# Reading the interface of a minibinder for an ATP synthase subunit

The starting design is an 88-residue minibinder that lays two helices and a loop across the strands of its target, the ATP synthase F1 complex delta/epsilon subunit N-terminal domain-containing protein from Candidatus Acetothermia bacterium. All structures and binding effects described here are computed, not measured.

Target sequence: MFQAVELEIIACDRVVFSAEVESISTRTPEGWLGILPHHAPAAFALGDAPLRIRTAEGERSFRVKNGIVQVSPMKVAILVDEIEEEHAP

Starting design: SHKKIMLAHLRLLYKIARKFKKSKDPKKRKIYARNFRKVLKHLRALNEGKFAAPGEPLPPKPGKPPEGKDYLYLSEEQIKELEELVKD

Predicted complex (target, then binder):
């Protein structure tokens, strides 16, 4: 059984994503930062950053502007000002 | 920093509230209000010291800001004022 975490991505006018995911990562000026299941409670702001989500169906990529991430052991919430899904060229 | 994260929550809350106040569609207003309350719930948790910046311990209980870090805490009155922004 794969370990998963519930992810909810919320924008002003919609819930952008709500499902279990295997991993969540974003890029900071210092490199890629991964969020794994059972992470200690943390919150941080995202400026203009990529967001990668791995699910059982594959990887999905987004670009986030002015987001907020709140991590708990069983759930991650990402609250965004703007978000657009990026597709492979 | 805690202050930056709190400010980011506030900025998003006010953005949603502006969209709520400008919308005349009852269904859209309901969605804006619901999402506003979700963001506010996350702000409350941060305000109660339940979350920390990455790589840092959980902050002490609110009241006096901890030294060496920029913190921003809201009173219950301020939080109630935010809740009023999306009431019909």
């Amino acid at each position: 059984m794969f370990q998963a975490v519930e992810l909810e991505i919320i924008a002003c006018d919609r819930v952008v994503f709500s499902a279990e995911v295997e991993s969540i990562s974003t890029r900071t000026p210092e490199g890629w930062l991964g969020i794994l299941p059972h992470h200690a409670p943390a919150a941080f702001a995202l400026g203009d950053a990529p967001l990668r989500i791995r699910t059982a169906e594959g990887e999905r990529s987004f670009r986030v502007k002015n987001g907020i991430v709140q991590v708990s052991p069983m759930k991650v919430a990402i609250l965004v000002d703007e978000i657009e899904e990026e597709h492979a060229p | 920093s805690h202050k930056k994260i709190m400010l980011a929550h506030l900025r998003l809350l006010y953005k949603i509230a502006r969209k709520f106040k400008k919308s005349k569609d009852p269904k859209k207003r309901k969605i804006y209000a619901r999402n506003f309350r979700k963001v506010l719930k996350h702000l409350r948790a941060l305000n109660e010291g339940k979350f920390a910046a990455p790589g840092e311990p959980l902050p002490p209980k609110p009241g006096k800001p901890p030294e060496g870090k920029d913190y921003l805490y809201l009173s219950e009155e301020q939080i109630k004022e935010l809740e009023e922004l999306v009431k019909d």

In the binder's first helix, I5, A8, H9 and L12 cover a largely nonpolar surface that includes target A43, F44, I68, L79 and V80, while K15 forms a salt bridge with target D81. In the second, Y32 rests against target C12 and D13, K38 pairs with target E8, and H42 hydrogen-bonds to target Q70. Loop residues F51, A52 and P54 run along target P41 to F44.

Below, residues belong to the binder unless marked as the target's.

## 1. R34Y/L43P

Is R34Y/L43P predicted to make a better or a worse binder?

A worse one than the starting design, which is kept. In the second helix, R34 grazes target V15 and L43 grazes target Q70. Neither replacement holds a steady contact, and H42 loses its backbone hydrogen bond with target Q70. Proline may distort the helix beside H42, though its effect is not isolated.

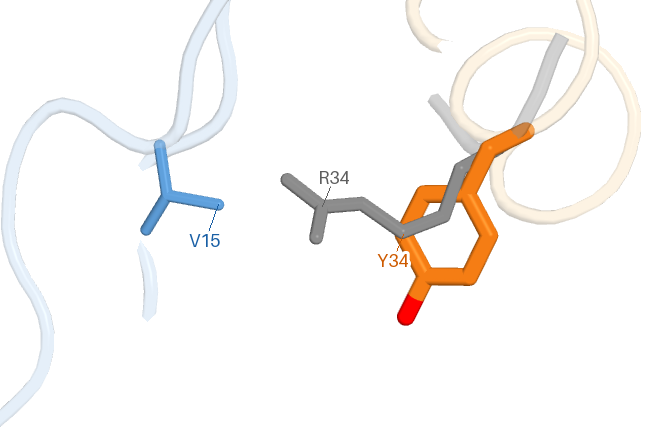
R34Y near target V15, with the old side chain in gray, the new one in orange and the target residue in blue. These views use one predicted model apiece and draw its polar contacts as dashes; some don't hold up in repeat predictions, and the text doesn't count them.

## 2. H9F/P54E

Does H9F/P54E reduce the binder's modelled hold on the target?

No, the modelled hold becomes firmer, making this the best design so far. H9 touches target I68 and hydrogen-bonds to target Q70, whereas F9 lies against target I68, Q70 and L79. A nonpolar ring plausibly suits this greasy patch. In the loop, E54 keeps proline's contact with target F44 and adds a backbone hydrogen bond to target A43, while A52 gains one to target P41. Either mutation could be responsible, and both carry forward.

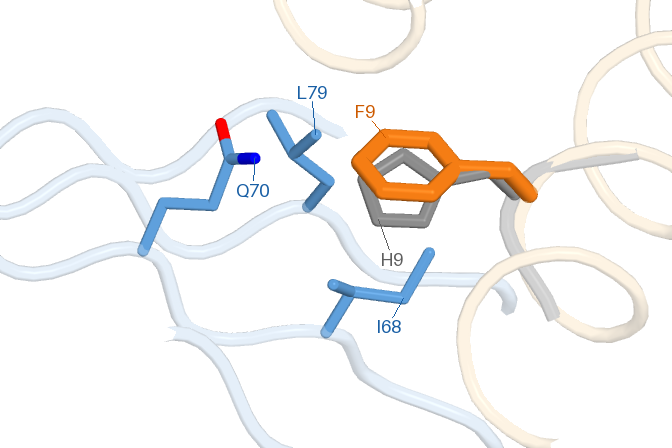
H9F beside target I68, Q70 and L79.

## 3. L12D/A53I

Suppose the budget covers only candidates predicted to improve binding. Does L12D/A53I qualify?

It doesn't; predicted binding drops sharply. Beforehand, L12 sits against target L79 and V80, and A53 brushes target A43. The candidate cannot be placed reliably on the target, so its contacts are unknown. Burying a negative charge on a nonpolar patch near target D81 is a likely cost.

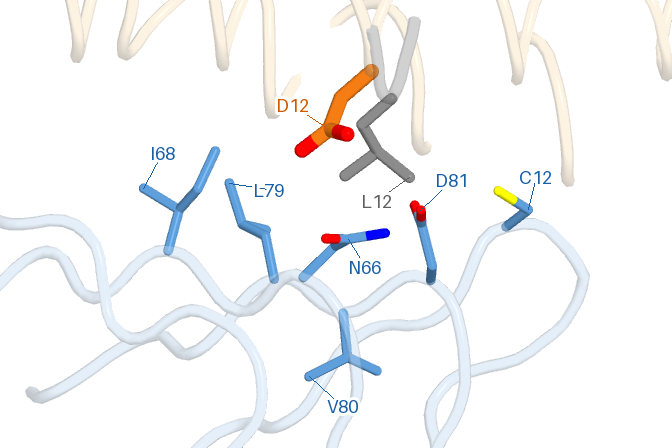
L12D with nearby target residues, including I68, L79, V80 and D81.

## 4. L12A/A53Q

Is L12A/A53Q a gain, a loss or neutral for computed binding?

A large computed loss. A12 gives up leucine's contacts with target L79 and V80, and Q53 loses alanine's light touch on target A43. H42 also stops nestling against target Q70 and L79, and F51 leaves target A42. Removing leucine's bulk may leave a gap that unsettles the wider interface.

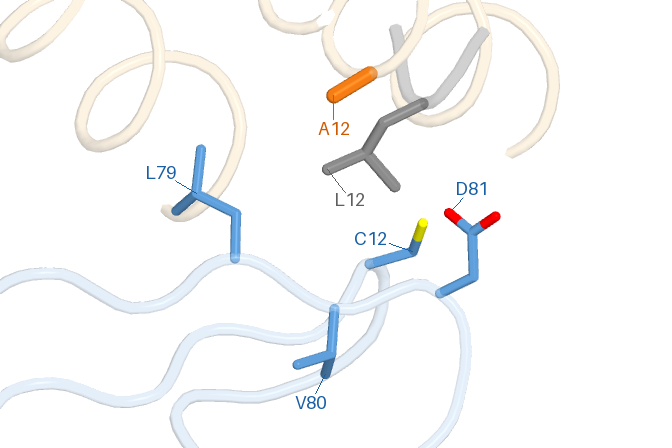
L12A beside target C12, L79, V80 and D81.

## 5. I5T/A53Y

Could I5T/A53Y give the binder a tighter predicted hold?

No, a looser hold is predicted. T5 still meets target A43 and F44, Y53 makes fuller contact with target A43 than alanine does, and R11 reaches target N66. However, A52 and E54 lose their backbone hydrogen bonds to target A43, and E54 leaves target F44. The bulky tyrosine may displace the loop, or the more polar threonine may cover its patch poorly.

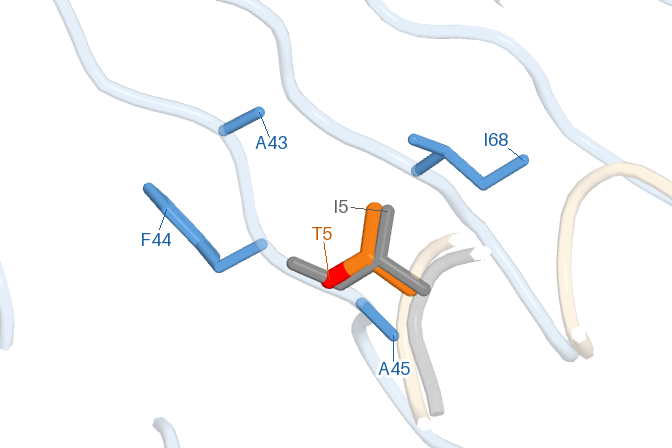
I5T beside target A43, F44, A45 and I68.

## 6. F9L/L12Q

Should we expect a better or a worse binder from F9L/L12Q?

A worse binder, by prediction. In the first helix, L9 keeps target I68 but loses the ring's contacts with target Q70 and L79. Q12 still touches target L79 and trades nonpolar contact with target V80 for a hydrogen bond to its backbone, while R11 pairs with target D81. These polar gains apparently cannot replace the lost nonpolar coverage.

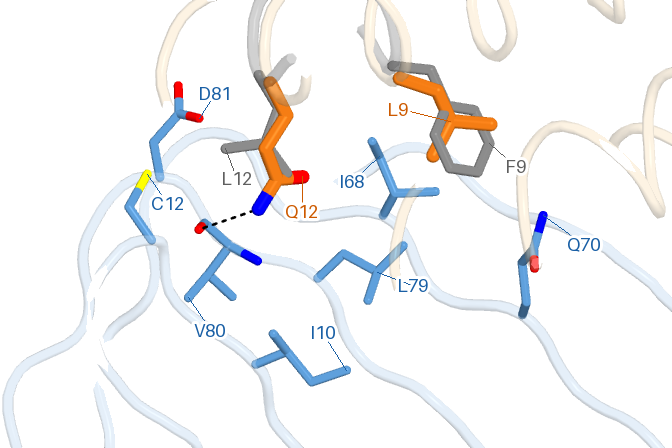
F9L and L12Q with target residues including I68, Q70, L79 and V80.

## 7. F9A/H42R

Does F9A/H42R weaken the computed hold on the target?

Yes, the computed hold is reduced. A9 only skims target I68, giving up the ring's reach to target Q70 and L79. R42 keeps most of histidine's contacts and adds target A77, but loses a hydrogen bond to target Q70 and brings positive charge near target K75. F51 also loses contact with target V71. Both the missing ring and charge repulsion could contribute.

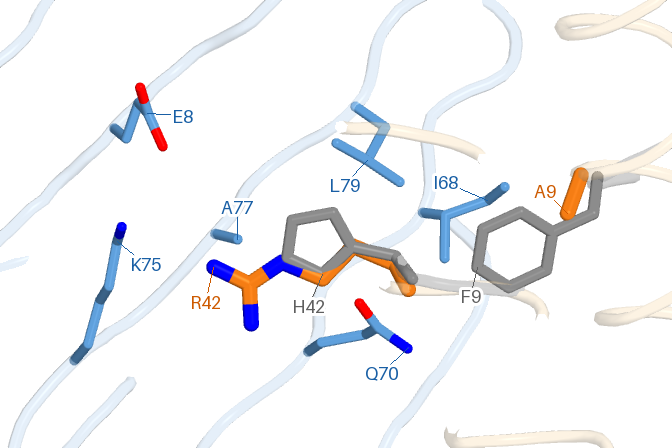
F9A and H42R with target residues including I68, Q70, K75, A77 and L79.

## 8. A52P/P60E

If only predicted improvements earn a place, does A52P/P60E qualify?

It doesn't; predicted binding is about flat. Proline has no backbone NH to donate, and P52 accordingly loses alanine's hydrogen bond to target P41. It keeps the bond to target A43 and leans on target P41 and A42, perhaps in compensation. I5 gains target A45, and F51 exchanges target P41 for target S72. Loop position 60 has no lasting contact either way. Neither mutation is kept.

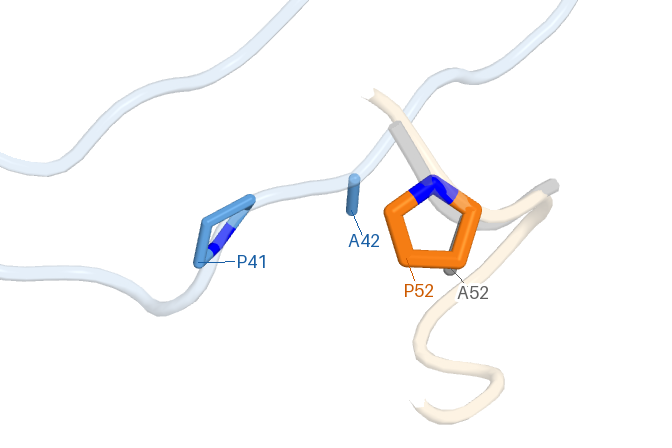
A52P beside target P41 and A42.

## 9. K15Y/A52M

How would you label K15Y/A52M for modelled binding: gain, loss or neutral?

Neutral in the model, so it is not carried forward. Y15 stays against target C12 and D81 without lysine's salt bridge, but R11 now pairs with that aspartate and may stand in for it. In the loop, M52 retains the backbone bond to target A43 and loses the one to target P41.

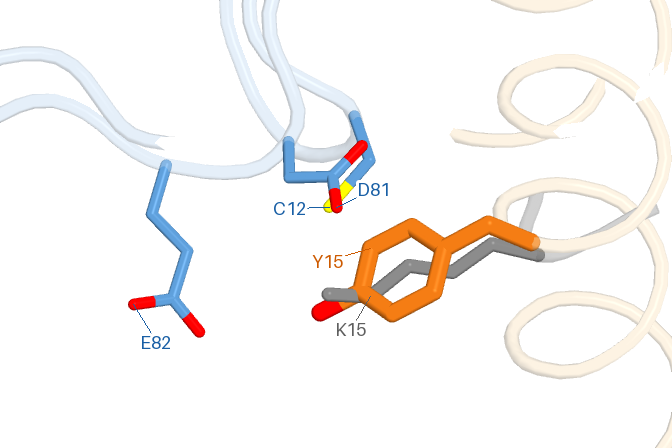
K15Y beside target C12, D81 and E82.

## 10. I5K/E54H

Could I5K/E54H tighten the expected hold?

No, a far looser hold is expected. In the best design so far, I5 and E54 both engage target A43 and F44, from the first helix and the loop respectively. The candidate yields no trustworthy bound arrangement from which to read new contacts. A charged lysine probably suits that nonpolar patch badly, although E54H may share the blame.

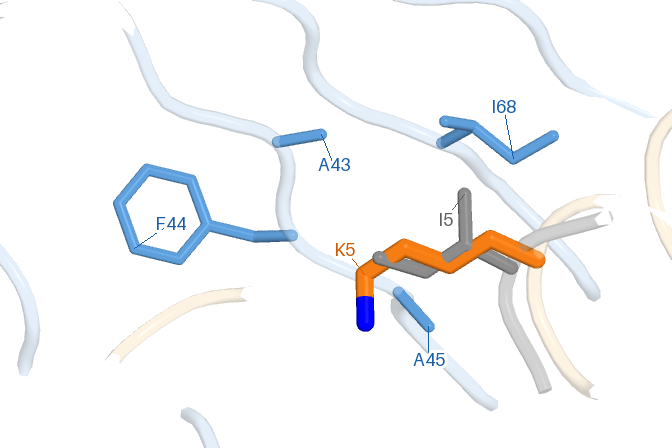
I5K with target A43, F44, A45 and I68.

## 11. K19R/L46I

Does K19R/L46I give a better or a worse binder in the model?

The model gives a worse binder. R19 touches target C12 just as lysine does. In the second helix, L46 lightly brushes target A43 and Q70, and I46 settles onto the former. Meanwhile V39 loses target L79, and F51 loses target Q70 and V71. Isoleucine branches close to the backbone and may nudge these neighbours out of place.

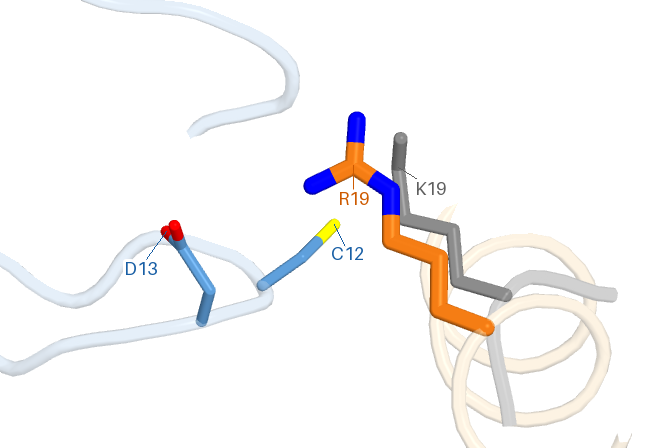
K19R beside target C12 and D13.

## 12. A8L/L46F

Is A8L/L46F predicted to reduce the binder's hold?

No, the predicted hold becomes firmer, and both mutations join the best design so far. A8 touches only target I68, while L8 also reaches target A45. F46 turns leucine's glancing contact with target A43 into a substantial one. R11 gains a salt bridge to target D81, though F9 loses target Q70 and V39 loses target L79. The larger nonpolar side chains plausibly fill spare room, but their contributions cannot be separated.

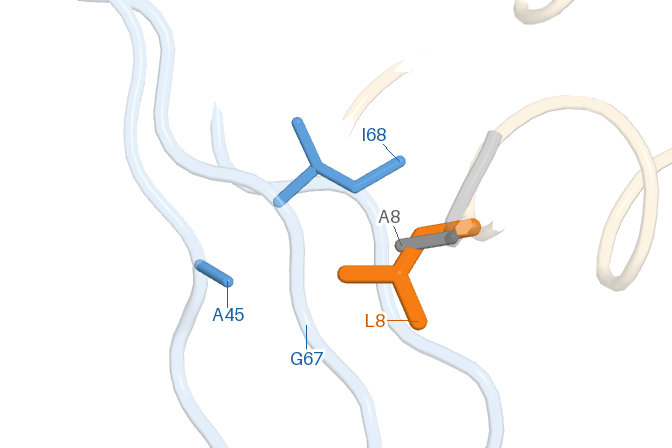
A8L beside target A45, G67 and I68.

## 13. F9W/I16W

With funds only for candidates expected to bind better, does F9W/I16W qualify?

It doesn't; expected binding goes down. W9 adds target Q70 to phenylalanine's contacts with target I68 and L79, and W16 extends from target C12 to target I10 and A11. Other contacts shift both ways: V39 regains target L79, for example, but I5 loses target A43, L12 loses target V80 and R11 loses its salt bridge. The big rings may change how the first helix seats.

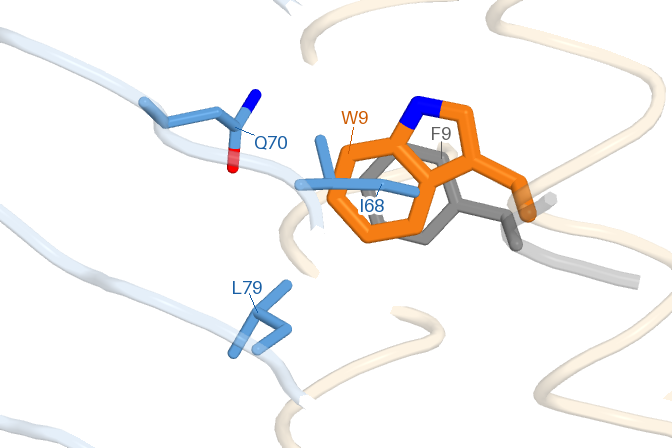
F9W beside target I68, Q70 and L79.

## 14. Y32Q/K50S

Does Y32Q/K50S count as a predicted gain, a loss or neither?

A large predicted loss. Y32 covers target C12 and D13 from the second helix, whereas K50 in the loop only grazes target P41. The candidate's placement is too uncertain to describe new contacts. Losing the tyrosine ring seems the likelier cause, given its fuller contact, but neither mutation is tested alone.

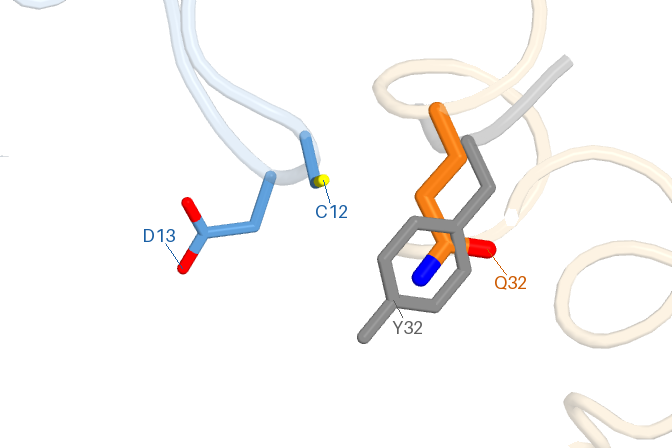
Y32Q near target C12 and D13, with the candidate laid onto the earlier design's pose.

## 15. K15R/A52L

Might K15R/A52L give a tighter computed hold?

No, the computed hold stays similar, and neither mutation is kept. R15 still touches target D81, but leaves target C12 and moves its salt bridge to target E82. L52 preserves alanine's backbone bonds to target P41 and A43. Position 52 seems tolerant because it works mainly through its backbone.

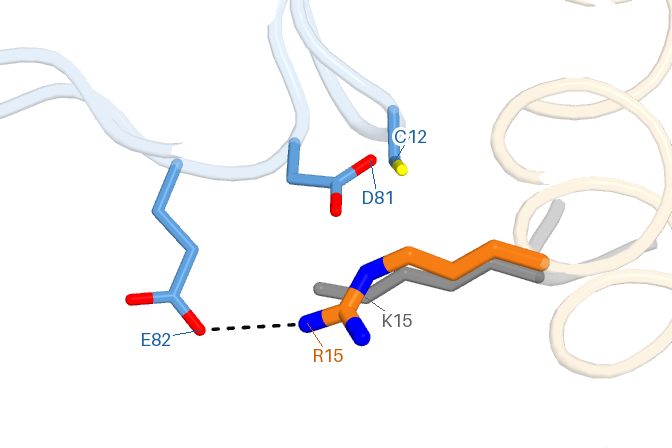
K15R beside target C12, D81 and E82.

## 16. H42N/F46H

Is the binder predicted to be better or worse with H42N/F46H?

It is predicted to be worse. N42 remains against target Q70 and L79 and keeps the backbone hydrogen bond with target Q70, but lacks histidine's additional bond to it. H46 only skims target A43 and Q70, where F46 rests squarely on target A43. Either change could loosen this end of the second helix.

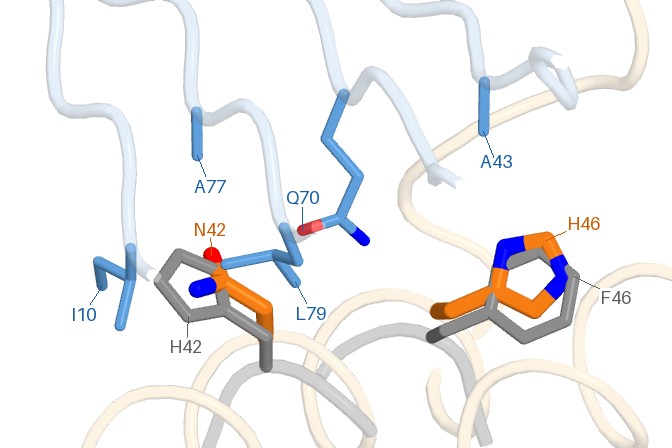
H42N and F46H with target residues including A43, Q70 and L79.

## 17. E54P/D70G

Does E54P/D70G lessen the modelled hold on the target?

No, the modelled hold is firmer, and this becomes the best design so far. Position 54 returns to proline, giving up the backbone bond to target A43 and contact with target F44 to meet target E30. Loop position 70 makes no steady contact before or after. I5 gains target A45 and I68, and H42 gains target A77. A change in loop shape may help the helices settle, but the contacts do not reveal which mutation matters.

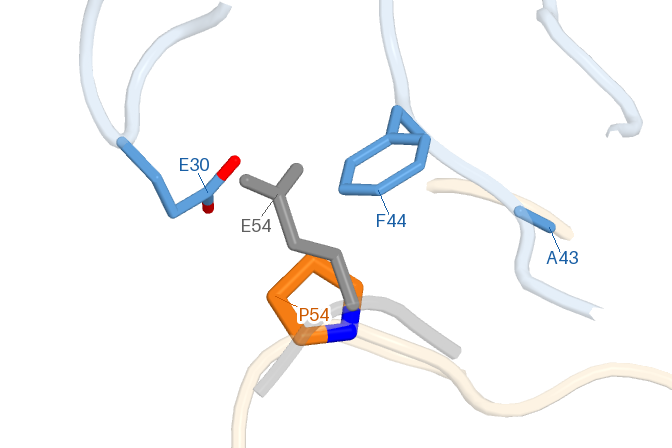
E54P with target E30, A43 and F44.

## 18. L12K/K38N

Would L12K/K38N qualify for a budget reserved for predicted gains?

It wouldn't; predicted binding goes down. K12 keeps leucine's contacts with target L79 and V80, adds target G67 and I68, hydrogen-bonds to the backbone of target N66 and pairs with target D81. N38 keeps target I10 but loses the salt bridge to target E8. I5 also leaves target A45 and I68, and K15 no longer lies against target D81. These losses, with the cost of partly burying a charge, may outweigh the additions.

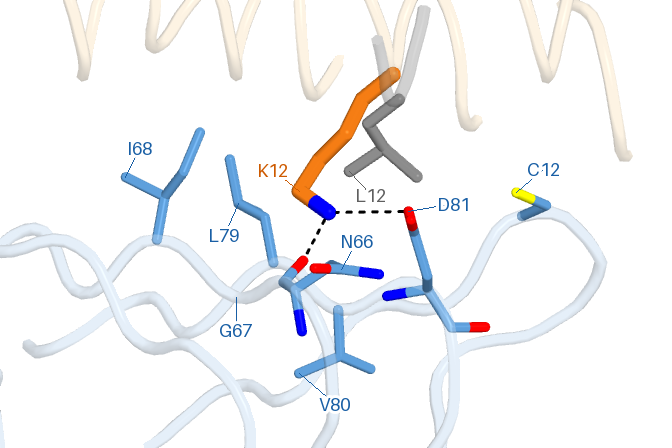
L12K with target residues including N66, I68, L79, V80 and D81.

## 19. L12K/K38A

Could L12K/K38A tighten the predicted hold?

No, the predicted hold is far looser than that of the best design so far. K12 makes the same contacts as in the previous candidate, and I5 again leaves target A45 and I68. A38 lacks the salt bridge to target E8 and scarcely reaches target I10. The two candidates differ only at position 38, so alongside K12 alanine fares worse than asparagine, plausibly because it covers target I10 less well.

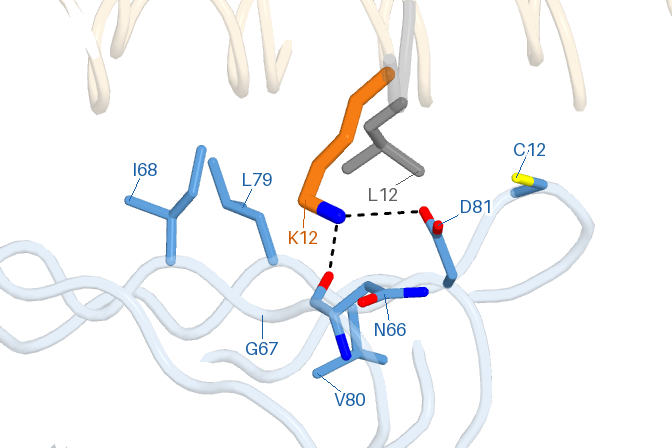
L12K among target C12, N66, G67, I68, L79, V80 and D81.

## The resulting design and what the target favors

The best design overall is candidate 17, which has a confidently modelled interface and is predicted to bind far better than the start. It carries A8L/H9F/L46F/D70G, with position 54 back at its original proline.

Final design: SHKKIMLLFLRLLYKIARKFKKSKDPKKRKIYARNFRKVLKHLRAFNEGKFAAPGEPLPPKPGKPPEGKGYLYLSEEQIKELEELVKD

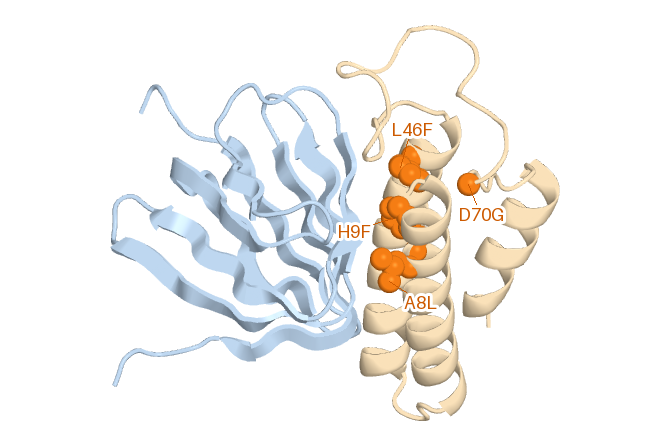
The final complex, with the target in pale blue, the binder in pale orange and side chains that differ from the start as orange spheres.

Because mutations come in pairs, most single-position preferences are inferences. The predictions favor a nonpolar face on the first helix: I5 over target A43 and F44, L8 over target A45 and I68, F9 across target I68, Q70 and L79, and L12 on target L79 and V80. Position 12 has the most consistent evidence, since every candidate with a small, polar or charged replacement fares worse.

On the second helix, they favor aromatic Y32 against target C12 and D13, a long, positive K38 spanning target I10 and E8, H42 hydrogen-bonding to target Q70, and nonpolar F46 on target A43. The loop contributes the F51 ring and backbone pairing between position 52 and target A43. Positions 15 and 52 appear to accept varied side chains.

The predictions argue against polar or charged residues on the first helix's nonpolar face, proline within the second helix, shrinking the aromatic contacts, and tryptophans at both 9 and 16. They favor side chains that fit their own patch while leaving the rest of the interface seated.